# Shaping a minibinder against a DUF4286 protein

Our target is a DUF4286 domain-containing protein from Bacteroidales.

Target sequence: MLIHNATFMVDSQRGAEFLEWFAPLARKAGPEGKSRLSVMRQAGGETAGEPQALCVAFQGEFESMEDVAAWTSKRLRPLVAAFERRFAPDAMVFTSVFETIF

Starting binder: SRIAEKARKYARRALSGVREARAAGFRVDAVSFEDMDDELEVPADFLEQHPEEVERMLEAVMRSH

In silico complex, binder last:
């Protein structure tokens, strides 16, 4: 099983704006029944009670790297482009693929 | 500077993500950073061993805008 993780980072002051805009788009773009949108929590924060950025993980389950590539090309990249346009210059996305060992 | 602080935060969050995924039983080979028209992909082991270098690379990408 593969999990494609995309983490969206936005200034915390714009976090509510981001989630209101992004959540319905992510629900539509994600693989049906195999996607998750989560706010990332940090154990032992950098500054007590005052996080500087909101990090939101958009994850999908896939059977192969071919399925990941097809989904990222068709669904994810347009969504990332829209995010970057709307939240520039403080928009960053990082991605990785998790492969289950156990 | 503001850009340098953001690059450090981005690199640290990506590193934490790799470590958490590996601790949860996943293999992670690489991380890709996307900023506007630029993309930077680094091996996960390189990020783990040289986070300051990844930070400098991210800062350079961000300053190119």

Nothing here is measured: every structure and every effect on binding is a model's prediction.

## The helix, the loop and the strand

We begin with two binder mutations, Lys6→Ser and Ala21→Met, both in the first helix. Lys6 forms a salt bridge with target Asp90, and Ala21 rests against target Phe98. The pair comes out behind in the prediction, so the start remains our working design. The model cannot place this variant reliably, which leaves a lost charge pair or crowding at Phe98 as guesses.

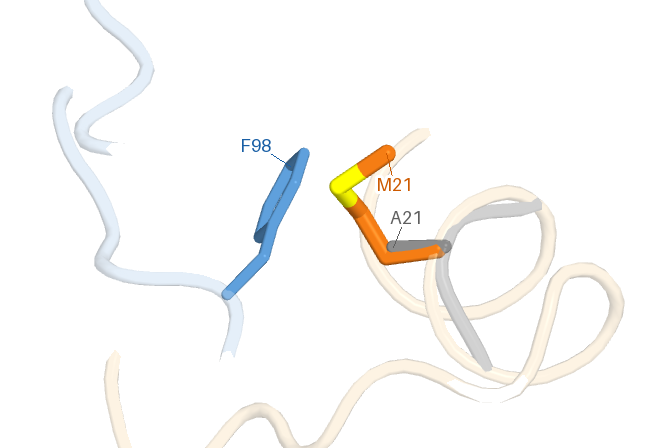
Ala21→Met near target Phe98, overlaid on the earlier pose, with the old side chain gray, the new one orange and the target blue. Here and below, any dashes link polar atoms that lie close in one sampled model; the text goes by what most predictions agree on, which may be fewer bonds.

Round two combines Arg27→Tyr and Phe33→Thr. In the binder's loop, Arg27 pairs its backbone with target Glu99 and touches Ile101; in its strand, Phe33 lies against target Phe94. These mutations are predicted to weaken binding greatly, and we drop them. No dependable complex emerges. Losing an aromatic contact could be costly, but either change may be responsible.

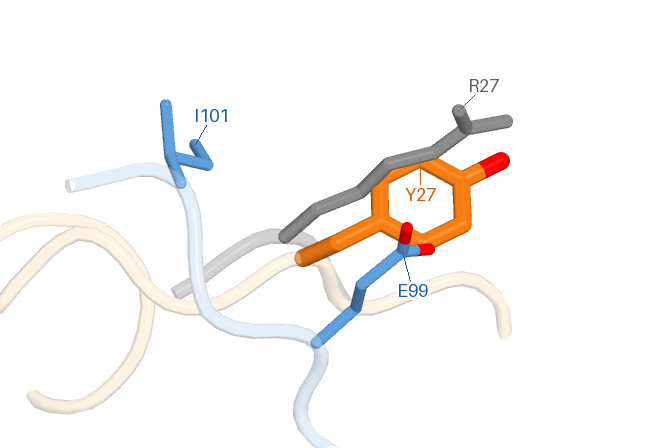
Arg27→Tyr, overlaid on the earlier pose, with target Glu99 and Ile101.

Next come Arg13→Gln and Glu34→Arg. From the helix, Arg13 touches target Met9, Cys55 and Phe94. On the strand, Glu34 pairs its backbone with target Val93 and sits near another acid, target Glu84. This variant comes out far ahead in the prediction and becomes the working design. The packing and backbone pairing persist, Arg34 forms a salt bridge with Glu84, and binder Tyr10 gains packing and a hydrogen bond to Val93. Turning repulsion into attraction plausibly helps, despite target Arg77 nearby, though Gln13 may contribute too.

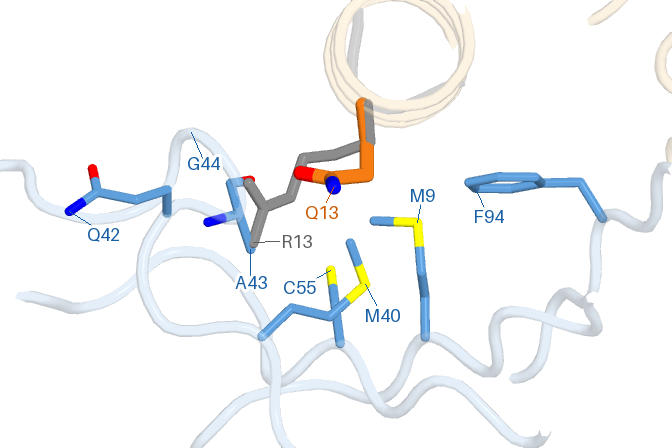
Arg13→Gln among target Met9, Cys55 and Phe94.

Round four brings Tyr10→Lys and Asp35→Asn. The helix's Tyr10 covers target Met9, Met92 and Val93 and bonds to the Val93 backbone, while the strand's Asp35 only grazes target Glu84. The changes are predicted to impair binding severely, so neither stays. We get no trustworthy structure, but a positive charge may be unwelcome beside those methionines.

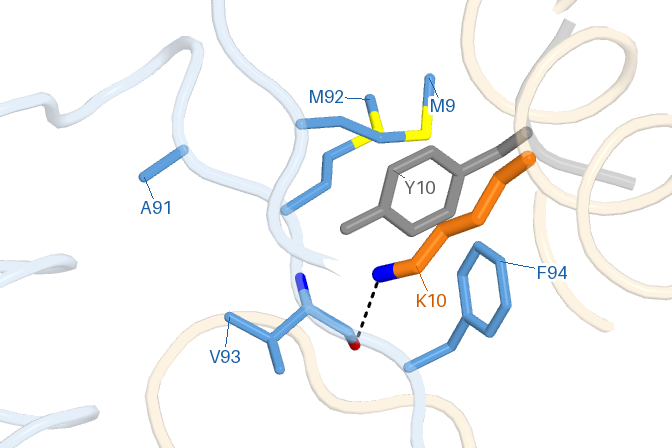
Tyr10→Lys with target Met9, Met92 and Val93.

What about Gln13→Trp with Met36→Gly? Gln13 lies against target Met9, Cys55 and Phe94, and Met36, just beyond the strand, bonds through its backbone to target Glu84. In the prediction this pair falls far behind, and we set it aside. Gly36 keeps the backbone bond, while Trp13 trades Phe94 for target Gln42. The bulky ring may fit poorly, or glycine may loosen the end of the strand.

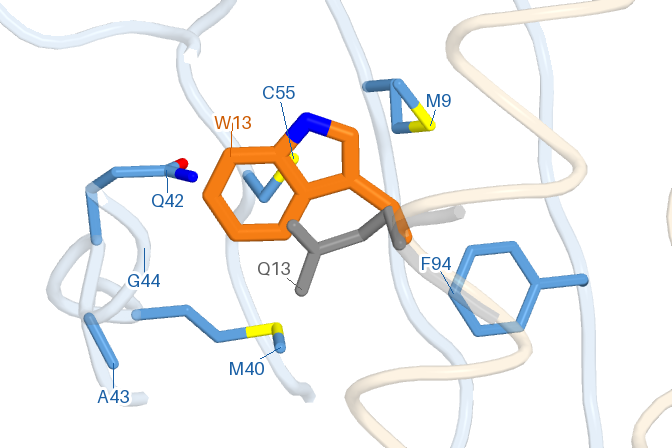
Gln13→Trp with target Met9, Gln42, Cys55 and Phe94.

In round six we have Glu20→Gln and Arg27→Ile. Glu20, on the helix, has no lasting target contact; Arg27 meets target Glu99 and Ile101. Binding is predicted to weaken sharply, and the working design stands. Without a reliable complex, contacts cannot tell us why. Both replacements of Arg27 accompany large setbacks, although neither is tested alone.

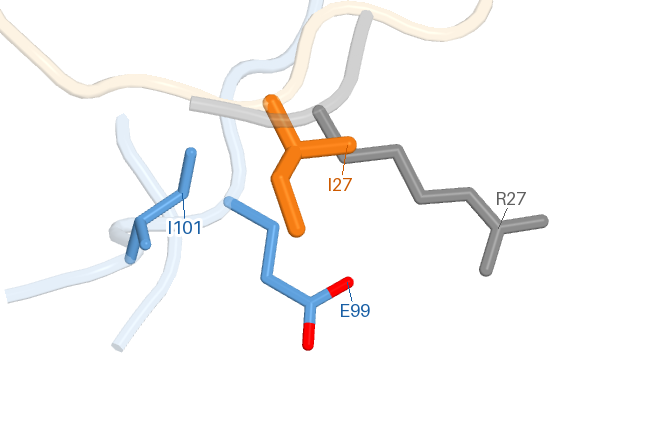
Arg27→Ile beside target Glu99 and Ile101.

Now take Tyr10→Lys with Gln13→Asp. Both old residues touch target Met9, with Tyr10 also reaching Met92 and Val93, and Gln13 reaching Cys55 and Phe94. The variant comes out far behind in the prediction and is discarded. Its placement is uncertain, but two new charges on a largely nonpolar patch could pay heavily for shedding water.

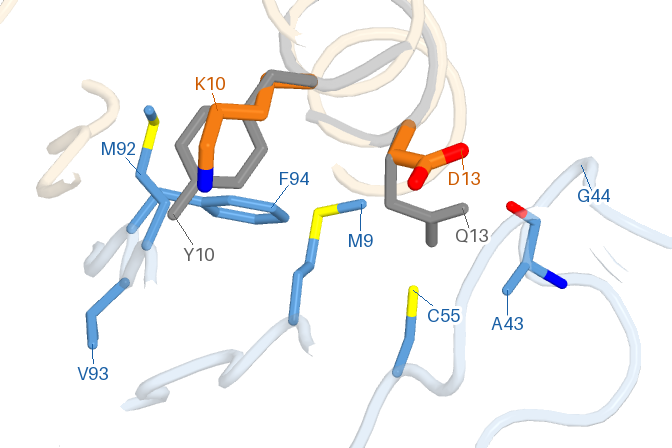
Gln13→Asp and Tyr10→Lys, overlaid on the earlier pose, with target Met9, Cys55, Met92 and Phe94.

## Around the target's two phenylalanines

Round eight makes one mutation, Gly17→Thr, at a helix position with no steady hold on the target. It is predicted to strengthen binding greatly, and we carry it forward. Thr17 now touches both target Phe94 and Phe98. Binder Lys9 and Gln13 gain hydrogen bonds to the backbones of target Pro51 and Arg41, while binder Gly25 loses its bond to Ile101. Here the credit belongs to a single mutation: threonine probably fills a space that glycine leaves empty.

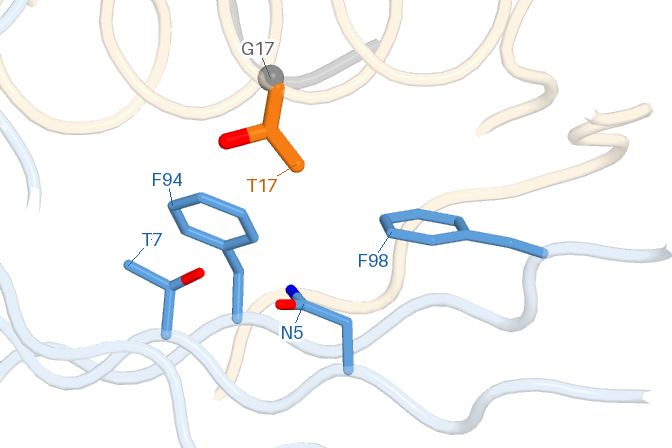
Gly17→Thr with target Phe94 and Phe98.

On the strand we try Ser32→Thr, where serine pairs its backbone with target Thr95. Predicted binding is about unchanged, so serine stays. Thr32 makes the same bond, and binder Arg12 gains one to the backbone of target Gly44, without evident benefit. A backbone contact is presumably indifferent to so modest a side-chain change.

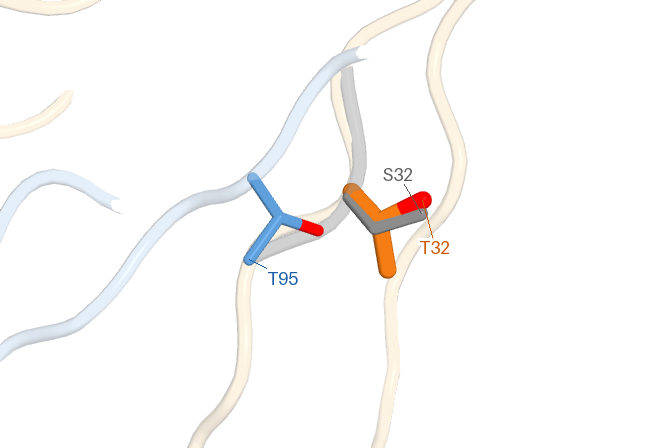
Ser32→Thr opposite target Thr95.

## The target loops at Pro51 and Pro89

Round ten is Glu5→Asp, early in the helix, where Glu5 sits near the like charge of target Glu50. The two designs come out roughly level in the prediction, and we keep glutamate. Asp5 has no persistent target contact, which suggests that the repulsion it escapes is minor.

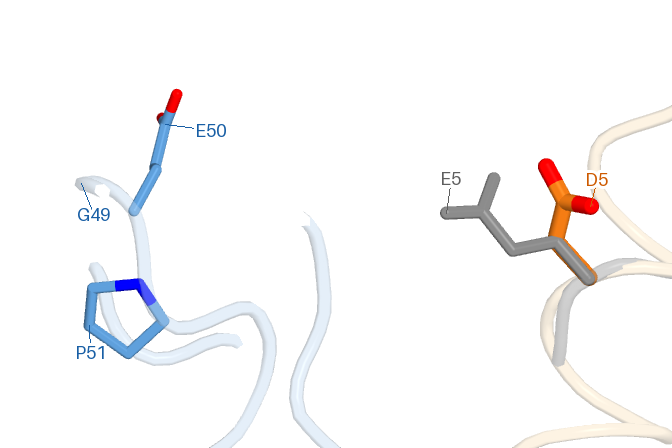
Glu5→Asp near target Gly49, Glu50 and Pro51.

Then we pair Lys9→Gln with Asp35→Tyr. Lys9 bonds to the backbone of target Pro51, and Asp35 just brushes target Glu84. Together they are predicted to improve binding, and both join the working design. Gln9 keeps that bond and adds packing against target Met9. Tyr35 lies against target Pro89 and Met92 and bonds to the Pro89 backbone. Elsewhere, binder Arg2 and Lys6 gain salt bridges to target Asp11, with Lys6 giving up its bridge to Asp90. The added packing is a likely cause, though we cannot divide the credit.

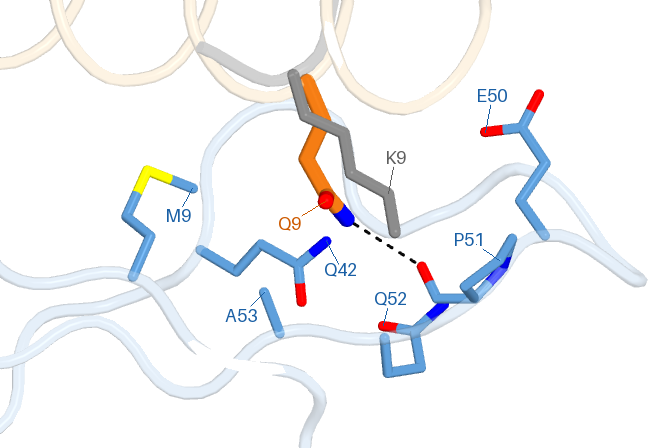
Lys9→Gln with target Met9 and Pro51.

## Across the face of the target's sheet

Round twelve tests Gln9→Ile and Val28→Phe. Gln9 engages target Met9 and Pro51, while the loop's Val28 leans on target Phe98. The prediction puts this variant far behind, and we leave it. Ile9, whose side chain cannot hydrogen-bond, merely skims target Pro51 and Ala53. Phe28 still meets Phe98, but binder Thr17 no longer does, and Gln13 loses its bonds to target Arg41 and Ala43. Perhaps the larger ring displaces the helix.

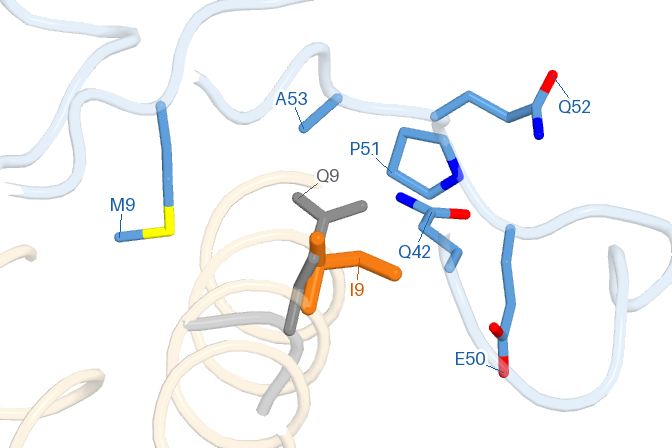
Gln9→Ile with target Met9, Pro51 and Ala53.

Consider next Ser16→Ile and Val28→Tyr. Ser16, on the helix, lightly touches target Ala43, and Val28 sits against target Phe98. This combination is predicted to impair binding greatly and is not kept. Ile16 finds no steady partner, Tyr28 stays on Phe98, and binder Gln9 and Gln13 lose their bonds to target Pro51 and Arg41. Again, bulk in the loop may be disturbing the helix.

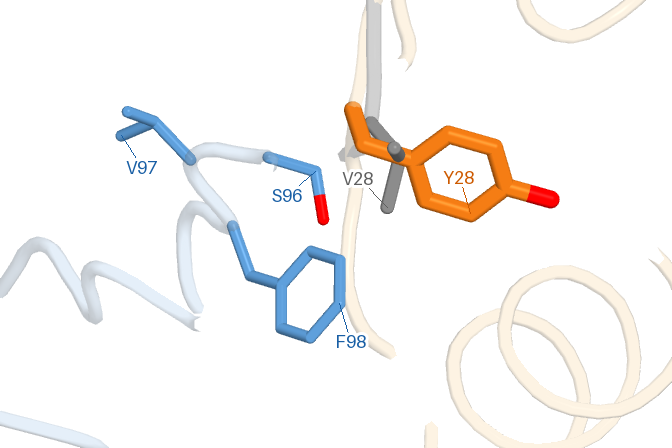
Val28→Tyr with target Ser96, Val97 and Phe98.

Round fourteen joins Val28→Met, at the same Phe98 contact, to Tyr35→His, where tyrosine holds target Pro89 and Met92. Binding is predicted to weaken, so we retain both old residues. Met28 still reaches Phe98, but His35 only grazes target Glu84, and binder Gln13 again lets go of Arg41. The missing tyrosine contacts, the longer side chain at 28, or both could explain it.

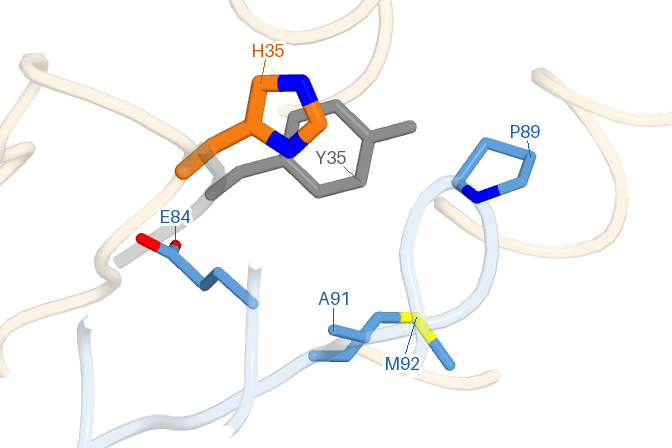
Tyr35→His with target Glu84, Pro89 and Met92.

We turn to Ala14→Trp in the helix and Val31→Gln in the strand, where both old residues touch target Phe94. The pair lands far behind in the prediction and goes no further. Trp14 keeps that contact, Gln31 shifts to bond with target Ser96, and binder Gln13 loses its bonds to Arg41 and Ala43. This snug spot probably suits small, nonpolar side chains.

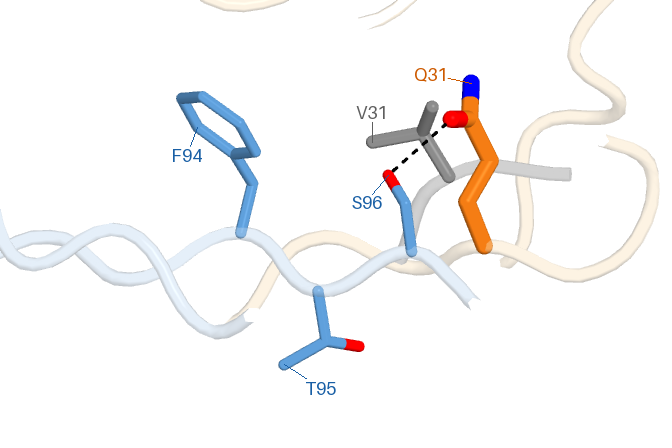
Val31→Gln with target Phe94, Thr95 and Ser96.

Round sixteen combines Glu5→Met and Tyr10→Glu. Glu5 now rests on target Pro51, and Tyr10 on target Met9 and Met92. The prediction shows essentially no change, and the working design stays. Met5 touches target Glu50 and Pro51, while Glu10 still contacts both target methionines. Around Met92, binder Lys6 and Met62 take over from Phe33 and Tyr35. A ring at position 10 therefore seems dispensable here, although Met5 might be masking a cost.

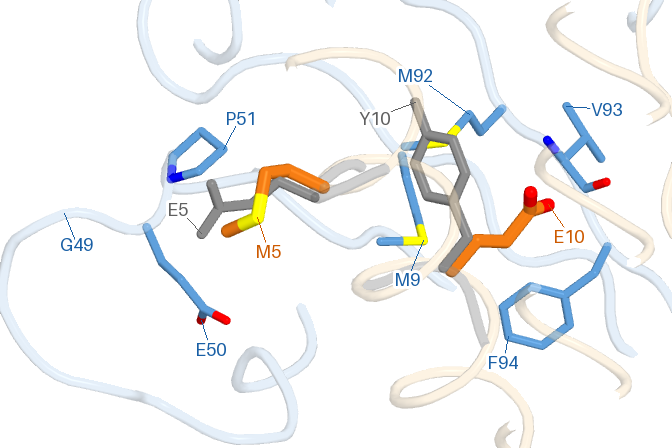
Tyr10→Glu and Glu5→Met with target Met9, Glu50, Pro51 and Met92.

## The interface as a whole

The best design is the one from round eleven, far ahead of the start in the prediction. It carries Lys9→Gln, Arg13→Gln, Gly17→Thr, Glu34→Arg and Asp35→Tyr.

Final binder: SRIAEKARQYARQALSTVREARAAGFRVDAVSFRYMDDELEVPADFLEQHPEEVERMLEAVMRSH

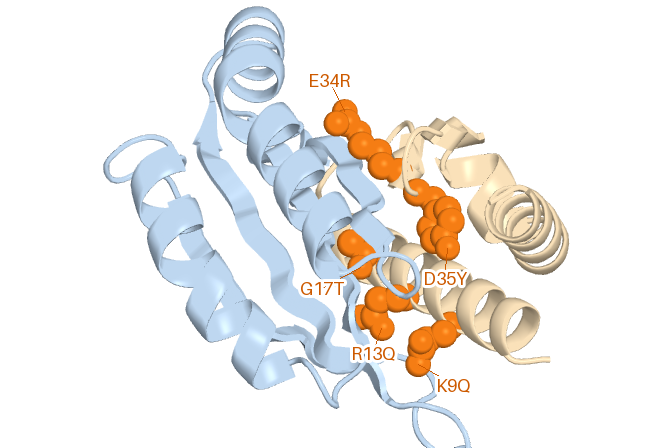
The final complex, with the target pale blue, the binder pale orange and side chains that differ from the start as orange spheres.

So what does this target want? The predictions favor close packing over its Phe94 and Phe98, supplied by the binder's compact Ala14, Thr17, Ala21, Val28 and Val31 and flanked by Phe26 and Phe33. Threonine at 17 has the clearest support. Backbone bonds from binder positions 27, 32 and 34 run along the target's strand.

Around that core, they favor glutamines at binder positions 9 and 13, which both pack and bond to target backbone, and tyrosine at 35 against target Pro89 and Met92. They also favor arginine over glutamate at 34, although in the final complex it rests on target Val80 without the Glu84 salt bridge.

The warnings all come from paired mutations, so hold them loosely. The predictions disfavor larger side chains at binder positions 14, 21 and 28, tryptophan or aspartate at 13, lysine at 10, polar replacements at 31 and 33, and giving up Arg27.